Scientist: The target is a bacterial DUF465 domain-containing protein, with this sequence: MEKINKDLLDKLLGENFEFRKAYELHSDYKKKVEEMERKGFLKSDEEIERNRLKKLKLAQKDKMEEIILQYKNEGAGTR

The starting minibinder is: SIERLFRRAESIVDRNDVALADDAMVLLIQIRFEIRRRAAAGEDDGLERYRRRRRRLTHRFMRMIRADGETVEQIEAILLPD

The two are predicted to dock like this:
Amino acid sequence: MEKINKDLLDKLLGENFEFRKAYELHSDYKKKVEEMERKGFLKSDEEIERNRLKKLKLAQKDKMEEIILQYKNEGAGTR
Amino acid sequence: SIERLFRRAESIVDRNDVALADDAMVLLIQIRFEIRRRAAAGEDDGLERYRRRRRRLTHRFMRMIRADGETVEQIEAILLPD
């Protein structure tokens, strides 16, 4: 009853290479951003790099979302 | 319509219905893409209200998911800007 249903995510992570790759890259970018923010004050160059990493992370999130919608809406991925 | 998407997602979250978590996640993604489509089309009326509503709903959804355990990291990667 309180168990979350995540069958869609488990399937995509196991069977969809593009989805798994986006997830791994997102995780890598997230870790790098967290490491930078943990160090405290950032110089201008470091702020630019953090923002770049956040944009890359967002791009991977967008890819994952597109794959989820494509999988859910089409079922067969005919496009 | 975007209102129908919101009502359906909010119903799942308000009831704490974890069995429909995949459905709520898909609805939140559909809302995000519809907001983006409207922004790209220059339809700016009420768009920031929709962004705030989606943000609040997403945070409530994540609270529901976190109470249920370890799957949070994967869903966070998809839904939260962080």
């Amino acid at each position: 009853m309180e168990k979350i249903n995540k069958d869609l995510l488990d399937k995509l992570l196991g069977e969809n290479f593009e989805f798994r790759k986006a997830y791994e890259l997102h995780s890598d970018y997230k870790k790098k951003v967290e490491e930078m923010e943990r160090k405290g004050f950032l110089k201008s160059d470091e702020e630019i790099e953090r923002n770049r990493l956040k944009k890359l992370k967002l791009a991977q999130k967008d890819k994952m979302e597109e794959i989820i919608l494509q999988y859910k809406n089409e079922g067969a991925g005919t496009r | 319509s975007i209102e129908r998407l919101f009502r359906r997602a909010e119903s799942i979250v308000d009831r704490n219905d974890v069995a429909l978590a995949d459905d709520a996640m898909v609805l939140l993604i559909q809302i995000r893409f519809e907001i983006r489509r409207r922004a790209a089309a220059g339809e700016d009326d009420g768009l920031e209200r929709y962004r705030r509503r989606r943000r609040r709903l997403t945070h409530r959804f994540m609270r529901m998911i976190r109470a249920d355990g370890e799957t949070v990291e994967q869903i966070e990667a998809i839904l939260l800007p962080d």

Colleague: However plausible they seem, the structures and binding effects here are all computed, not measured.

Scientist: What does Arg32→Tyr/Phe33→His do to the binder?

Colleague: It makes it a poorer predicted binder, so the start remains the baseline. Arg32, in helix 2, forms salt bridges with target Asp62 and Glu65, whereas tyrosine only rests against Glu65. His33 hydrogen-bonds to Glu65 and still meets Leu69, but gives up phenylalanine's packing on Glu65 and Glu66. Losing charge pairs on this acidic patch is a likely cost.

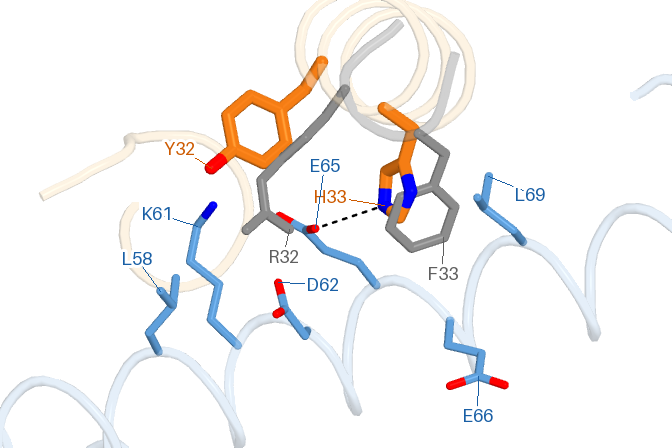
Arg32→Tyr/Phe33→His near target Asp62, Glu65, Glu66 and Leu69, with old side chains gray, new ones orange and target residues blue. Throughout, dashed lines are the polar contacts of just the one model drawn; the text goes by what most predictions agree on, which may be fewer bonds.

Scientist: How about Ile29→Thr/Leu79→Asp?

Colleague: That is a much poorer predicted binder, with no reliable pose. Ile29 normally lies against target Glu65, Ile68 and Leu69, while Leu79 just grazes Lys61. A smaller, polar threonine probably suits that largely hydrophobic spot badly, though Asp79 may share the blame.

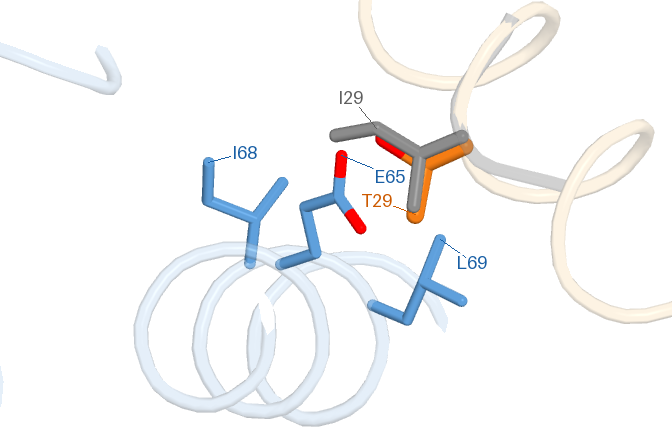
Ile29→Thr near target Glu65, Ile68 and Leu69, with the variant laid onto the baseline pose.

Scientist: And Val26→Leu/Arg32→Glu?

Colleague: Again a far poorer predicted binder, and its placement is uncertain. In the baseline, Val26 packs against target Lys72. Glu32 would put a negative charge where arginine pairs with target Asp62 and Glu65, so repulsion is plausible, but the larger leucine isn't tested separately.

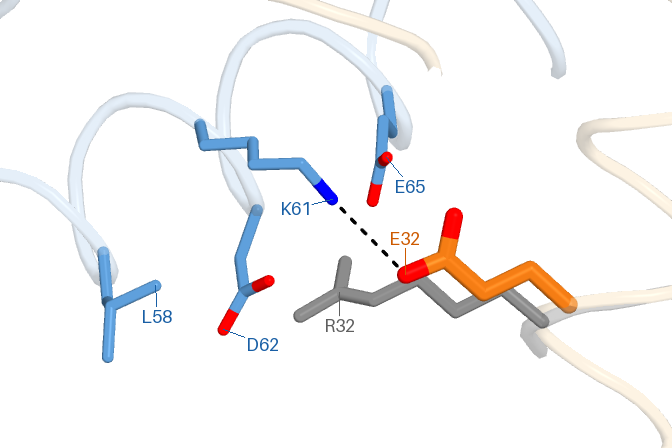
Arg32→Glu beside target Lys61, Asp62 and Glu65.

Scientist: What happens with Phe33→Val/Ile78→Thr?

Colleague: The result is a poorer predicted binder. Val33 hardly reaches target Leu69, where phenylalanine covers Glu65, Glu66 and Leu69. In helix 4, Ile78 nestles against target Leu9, Met64 and Ile68, but threonine makes only glancing contacts. Binder Arg36 gains a salt bridge to Glu65, apparently too little to offset looser packing at both sites.

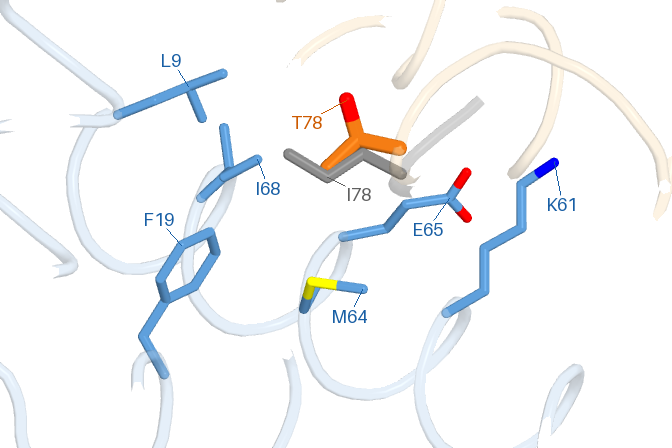
Ile78→Thr among target Leu9, Phe19, Met64 and Ile68.

Scientist: What comes of Phe33→Arg/Gln74→Pro?

Colleague: A better predicted binder, which becomes the baseline. Arg33 keeps the packing on target Leu69 and adds a salt bridge to Glu65; its long chain and charged tip seem to suit a site that is both greasy and acidic. Pro74 loses glutamine's hydrogen bond to target Lys6 but still sits against Leu13 and Tyr23. Either mutation could contribute.

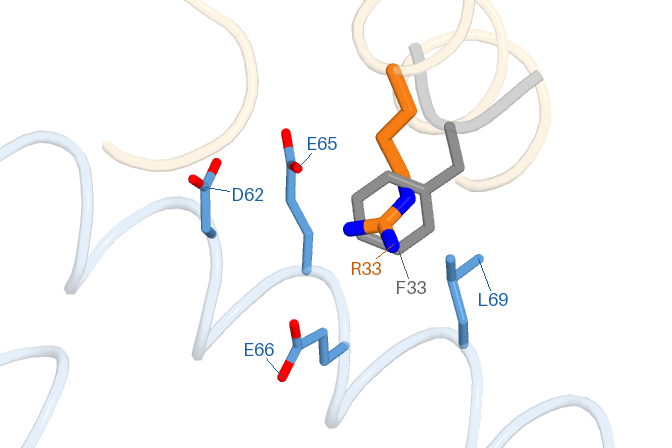
Phe33→Arg beside target Asp62, Glu65, Glu66 and Leu69.

Scientist: From there, what about Phe61→Asn/Pro74→Asp?

Colleague: This step gives a much poorer predicted binder, without a dependable pose. Aspartate would bring a charge to proline's nonpolar contact with target Leu13 and Tyr23. Binder Phe61, in helix 3, only brushes target Asn5, although replacing it could disturb the binder's own fold.

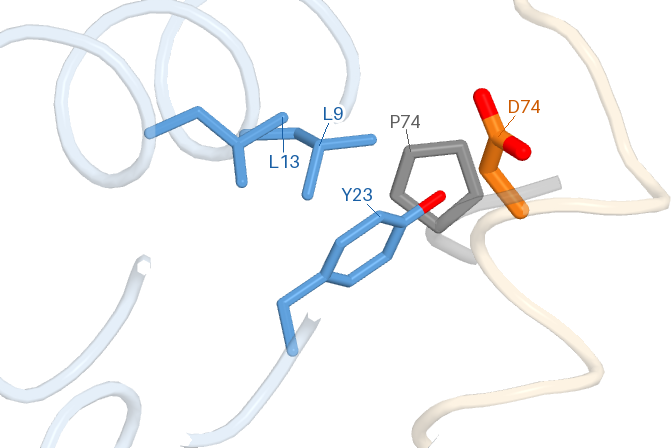
Pro74→Asp near target Leu9, Leu13 and Tyr23.

Scientist: Does Leu20→Arg change anything?

Colleague: It is about as good a predicted binder as the baseline, which stays. Neither side chain at this loop position makes lasting contact with the target, so the new charge seems to have no partner.

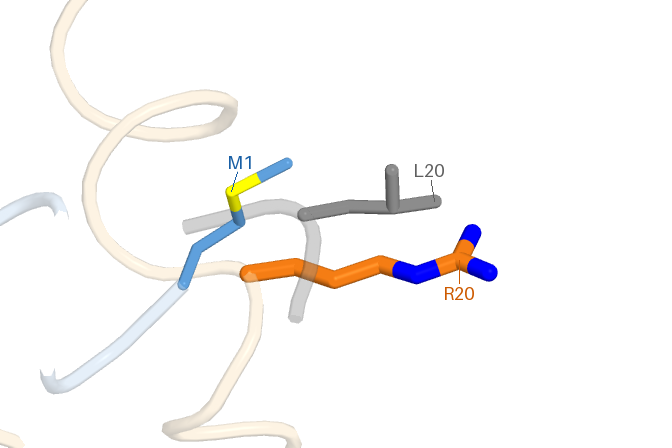
Leu20→Arg shown with target Met1.

Scientist: How does Met25→Leu/Ala77→Glu fare?

Colleague: It comes out a poorer predicted binder. Met25, in helix 2, packs against target Asn5 and Leu9, while the shorter, branched leucine just skims Leu8. Glu77 keeps alanine's contact with target Tyr23 and adds a hydrogen bond to His26 and a salt bridge to Lys30. The lost packing may outweigh those bonds, since polar groups must shed water to pair up.

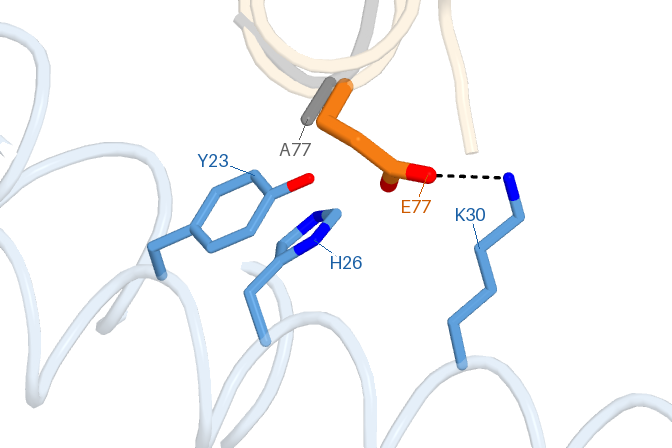
Ala77→Glu beside target Tyr23, His26 and Lys30.

Scientist: And Glu70→Arg?

Colleague: That yields a better predicted binder and a new baseline. Glu70, in the loop before helix 4, has no steady target contact, but arginine forms a salt bridge with target Asp7. The charge reversal alone earns the gain, probably through that pairing, even though binder Ile78 loses its packing on Leu9.

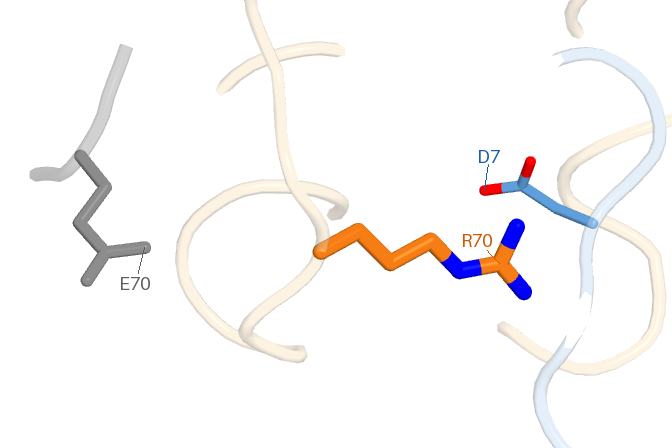
Glu70→Arg near target Asp7, with the old binder laid onto the new pose.

Scientist: What does Arg4→Glu/Arg33→Glu do?

Colleague: It leaves a far poorer predicted binder. Position 4, in helix 1, stays clear of the target either way. Glu33 loses arginine's salt bridge and its packing on target Leu69, and puts a negative charge near target Glu65. That repulsion is the likelier cause, though position 4 could act indirectly.

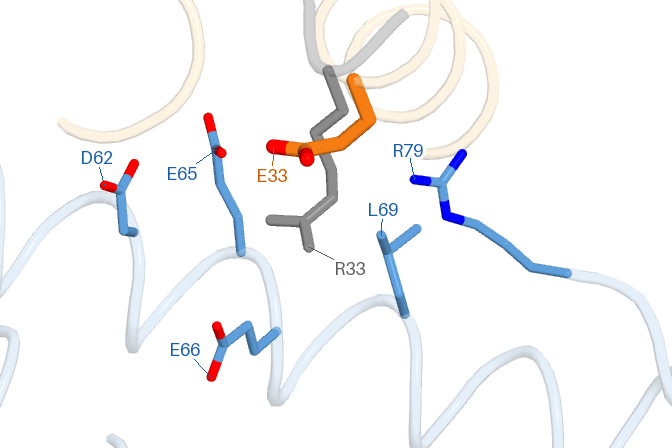
Arg33→Glu near target Asp62, Glu65, Glu66 and Leu69.

Scientist: And Arg4→Leu/Arg33→Phe at the same positions?

Colleague: A poorer predicted binder, though less so than with the glutamates. Leu4 makes no stable target contact. Phe33 packs on target Glu65 and Leu69 but cannot form the salt bridge. Together, these steps suggest that position 33 does best with positive charge as well as packing.

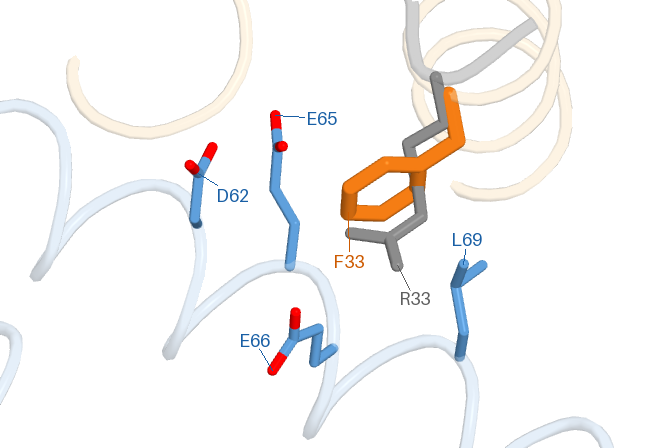
Arg33→Phe near target Asp62, Glu65, Glu66 and Leu69.

Scientist: What about Arg33→Asn/Leu79→Ser?

Colleague: The variant is a much poorer predicted binder, with no trustworthy pose. Short, neutral asparagine cannot replace arginine's salt bridge to target Glu65 and may not reach Leu69. Leu79 has only a light touch on target Lys61, yet both steps that make it polar lose the pose, so it may matter too.

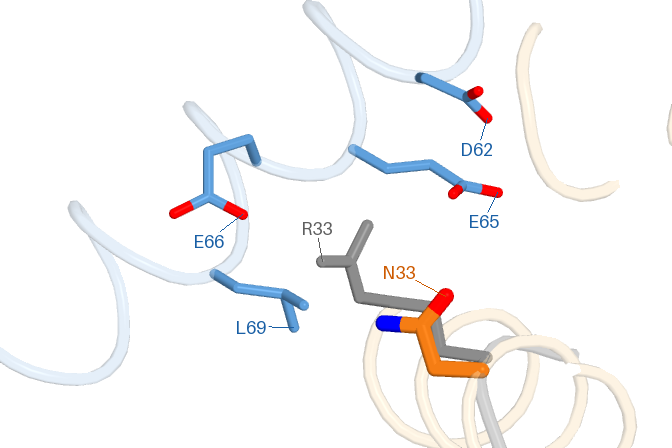
Arg33→Asn near target Glu65 and Leu69, with the variant laid onto the baseline pose.

Scientist: How does Ile78→Val compare?

Colleague: It is neither a better nor a poorer predicted binder, so the baseline keeps isoleucine. Valine is one carbon smaller but still branched and hydrophobic, and it packs against the same target residues, Met64 and Ile68.

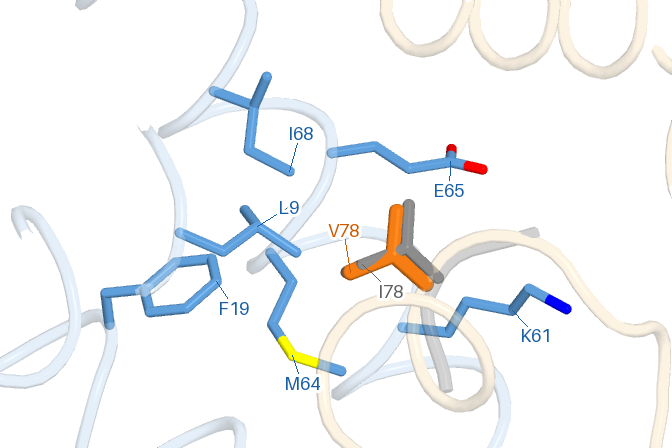
Ile78→Val among target Leu9, Phe19, Met64 and Ile68.

Scientist: And Asp22→Tyr/Asp23→Leu, in helix 2?

Colleague: Those make a far poorer predicted binder. Asp22 hydrogen-bonds to the backbone of target Leu8, despite sitting near the like-charged Asp7. Tyr22 packs on Ile4 and Leu8 and bonds to the backbone of Ile68 and Lys72 instead. Leu23 loses aspartate's salt bridge to target Lys72 and finds no replacement. The original polar anchors seem worth more than the added bulk.

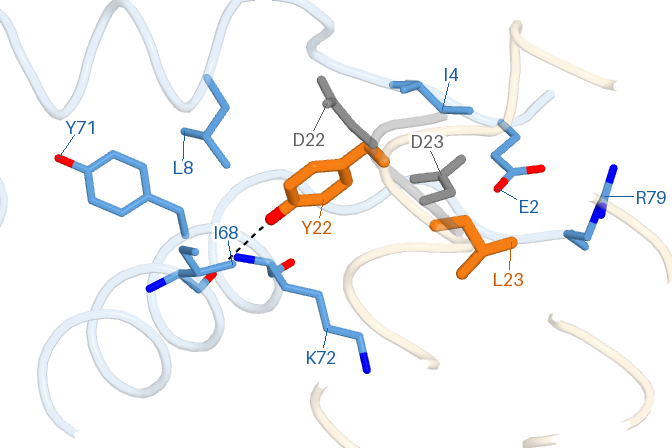
Asp22→Tyr/Asp23→Leu near target Ile4, Leu8, Ile68 and Lys72.

Scientist: What happens with Ile78→Val/Leu80→Gly?

Colleague: The pair gives a better predicted binder, and both mutations enter the baseline. Val78 now packs against target Leu9 as well as Met64 and Ile68. In the loop after helix 4, Gly80 keeps leucine's backbone hydrogen bond to target Lys61. Valine alone changes little, which points to glycine or the combination. A more flexible backbone may let the helix settle, but the contacts don't establish that.

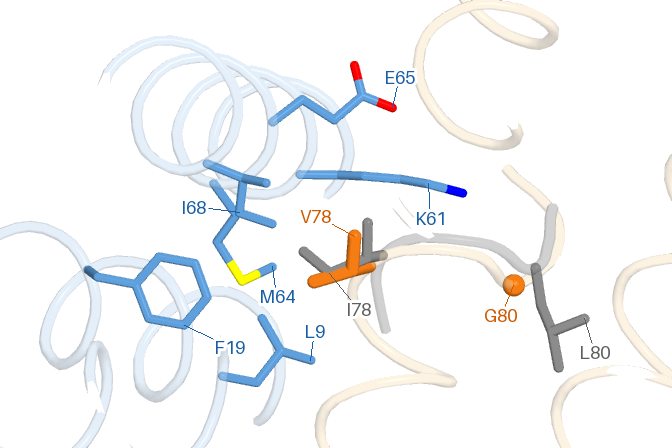
Ile78→Val/Leu80→Gly near target Leu9, Lys61, Met64 and Ile68.

Scientist: What about Ile75→Pro/Pro81→Ile?

Colleague: That is a much poorer predicted binder, and no clear pose emerges. Ile75 packs on target Leu9 from within helix 4, where proline could both weaken that contact and disrupt helical hydrogen bonding. Pro81 only grazes target Lys57 and Lys61, and the effect of replacing it can't be separated.

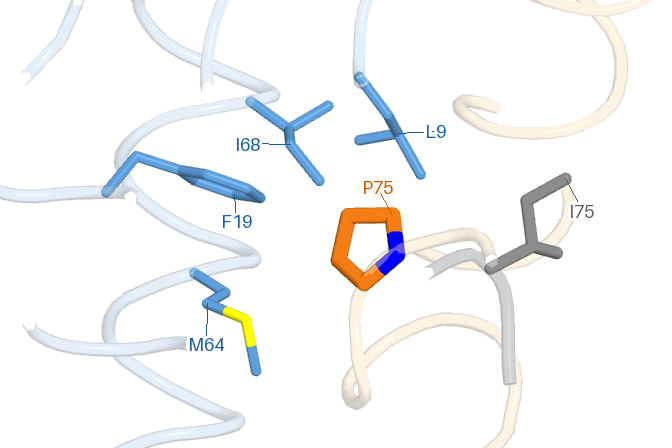
Ile75→Pro near target Leu9, Phe19, Met64 and Ile68, with the variant laid onto the baseline pose.

Scientist: How does Met25→Tyr/Val26→Trp turn out?

Colleague: As a far poorer predicted binder, again with an uncertain pose. Met25 rests on target Leu9 and Val26 on Lys72. Two large rings on neighboring helix positions may be more than this surface can accommodate.

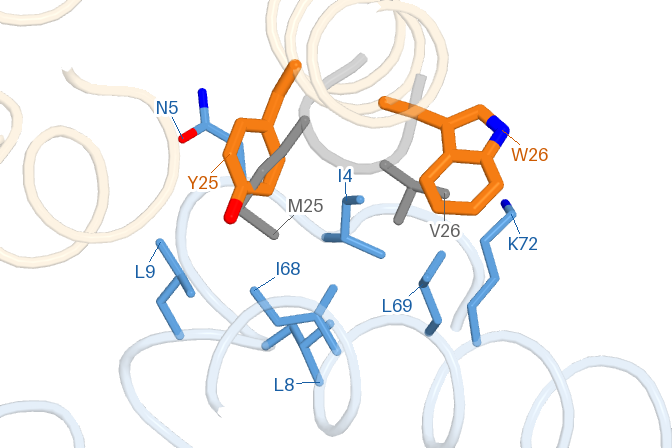
Met25→Tyr/Val26→Trp near target Leu8, Leu9, Ile68 and Lys72.

Scientist: And Val78→Ser?

Colleague: That mutation alone makes a much poorer predicted binder. Valine's packing on target Leu9, Met64 and Ile68 dwindles to faint contacts with serine. A small hydroxyl-bearing side chain probably underfills this hydrophobic pocket, which fits both the threonine variant and the tolerance for valine or isoleucine.

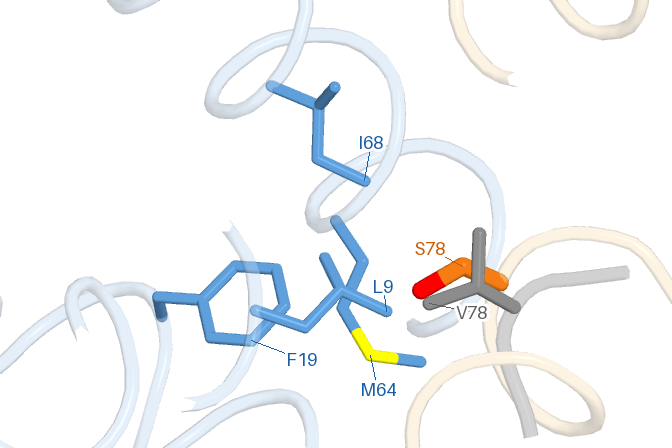
Val78→Ser among target Leu9, Phe19, Met64 and Ile68.

Scientist: Which design is best overall?

Colleague: The one carrying Phe33→Arg/Glu70→Arg/Gln74→Pro/Ile78→Val/Leu80→Gly. It is a far better predicted binder than the start, with a confidently modelled interface. Its sequence is: SIERLFRRAESIVDRNDVALADDAMVLLIQIRREIRRRAAAGEDDGLERYRRRRRRLTHRFMRMIRADGRTVEPIEAVLGPD

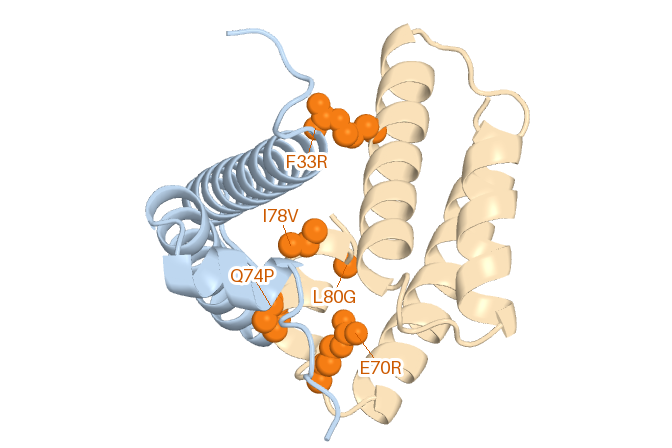
The whole final complex, with the target pale blue, the binder pale orange and side chains that differ from the start as orange spheres.

Scientist: So what does this target want from a binder?

Colleague: The predictions favor hydrophobic packing bordered by matching charges, mainly from helices 2 and 4. Binder Met25, Ile29, Ile75 and a valine or isoleucine at 78 cover target Leu9, Met64, Ile68 and Leu69, while Pro74 and Ala77 sit against Tyr23. Binder arginines at 32, 33 and 36 meet the acidic Asp62 and Glu65 patch, and another at 70 pairs with target Asp7. Binder Asp22 holds the Leu8 backbone and Asp23 pairs with Lys72. Glycine is favored at 80, at least alongside Val78.

The clearest thing to avoid is a small polar residue at 78. From paired mutations, the predictions also argue against acids at 32, 33 or 74, polar replacements at 29 or 79, large rings at 25 and 26, proline at 75, and trading away the aspartates at 22 and 23.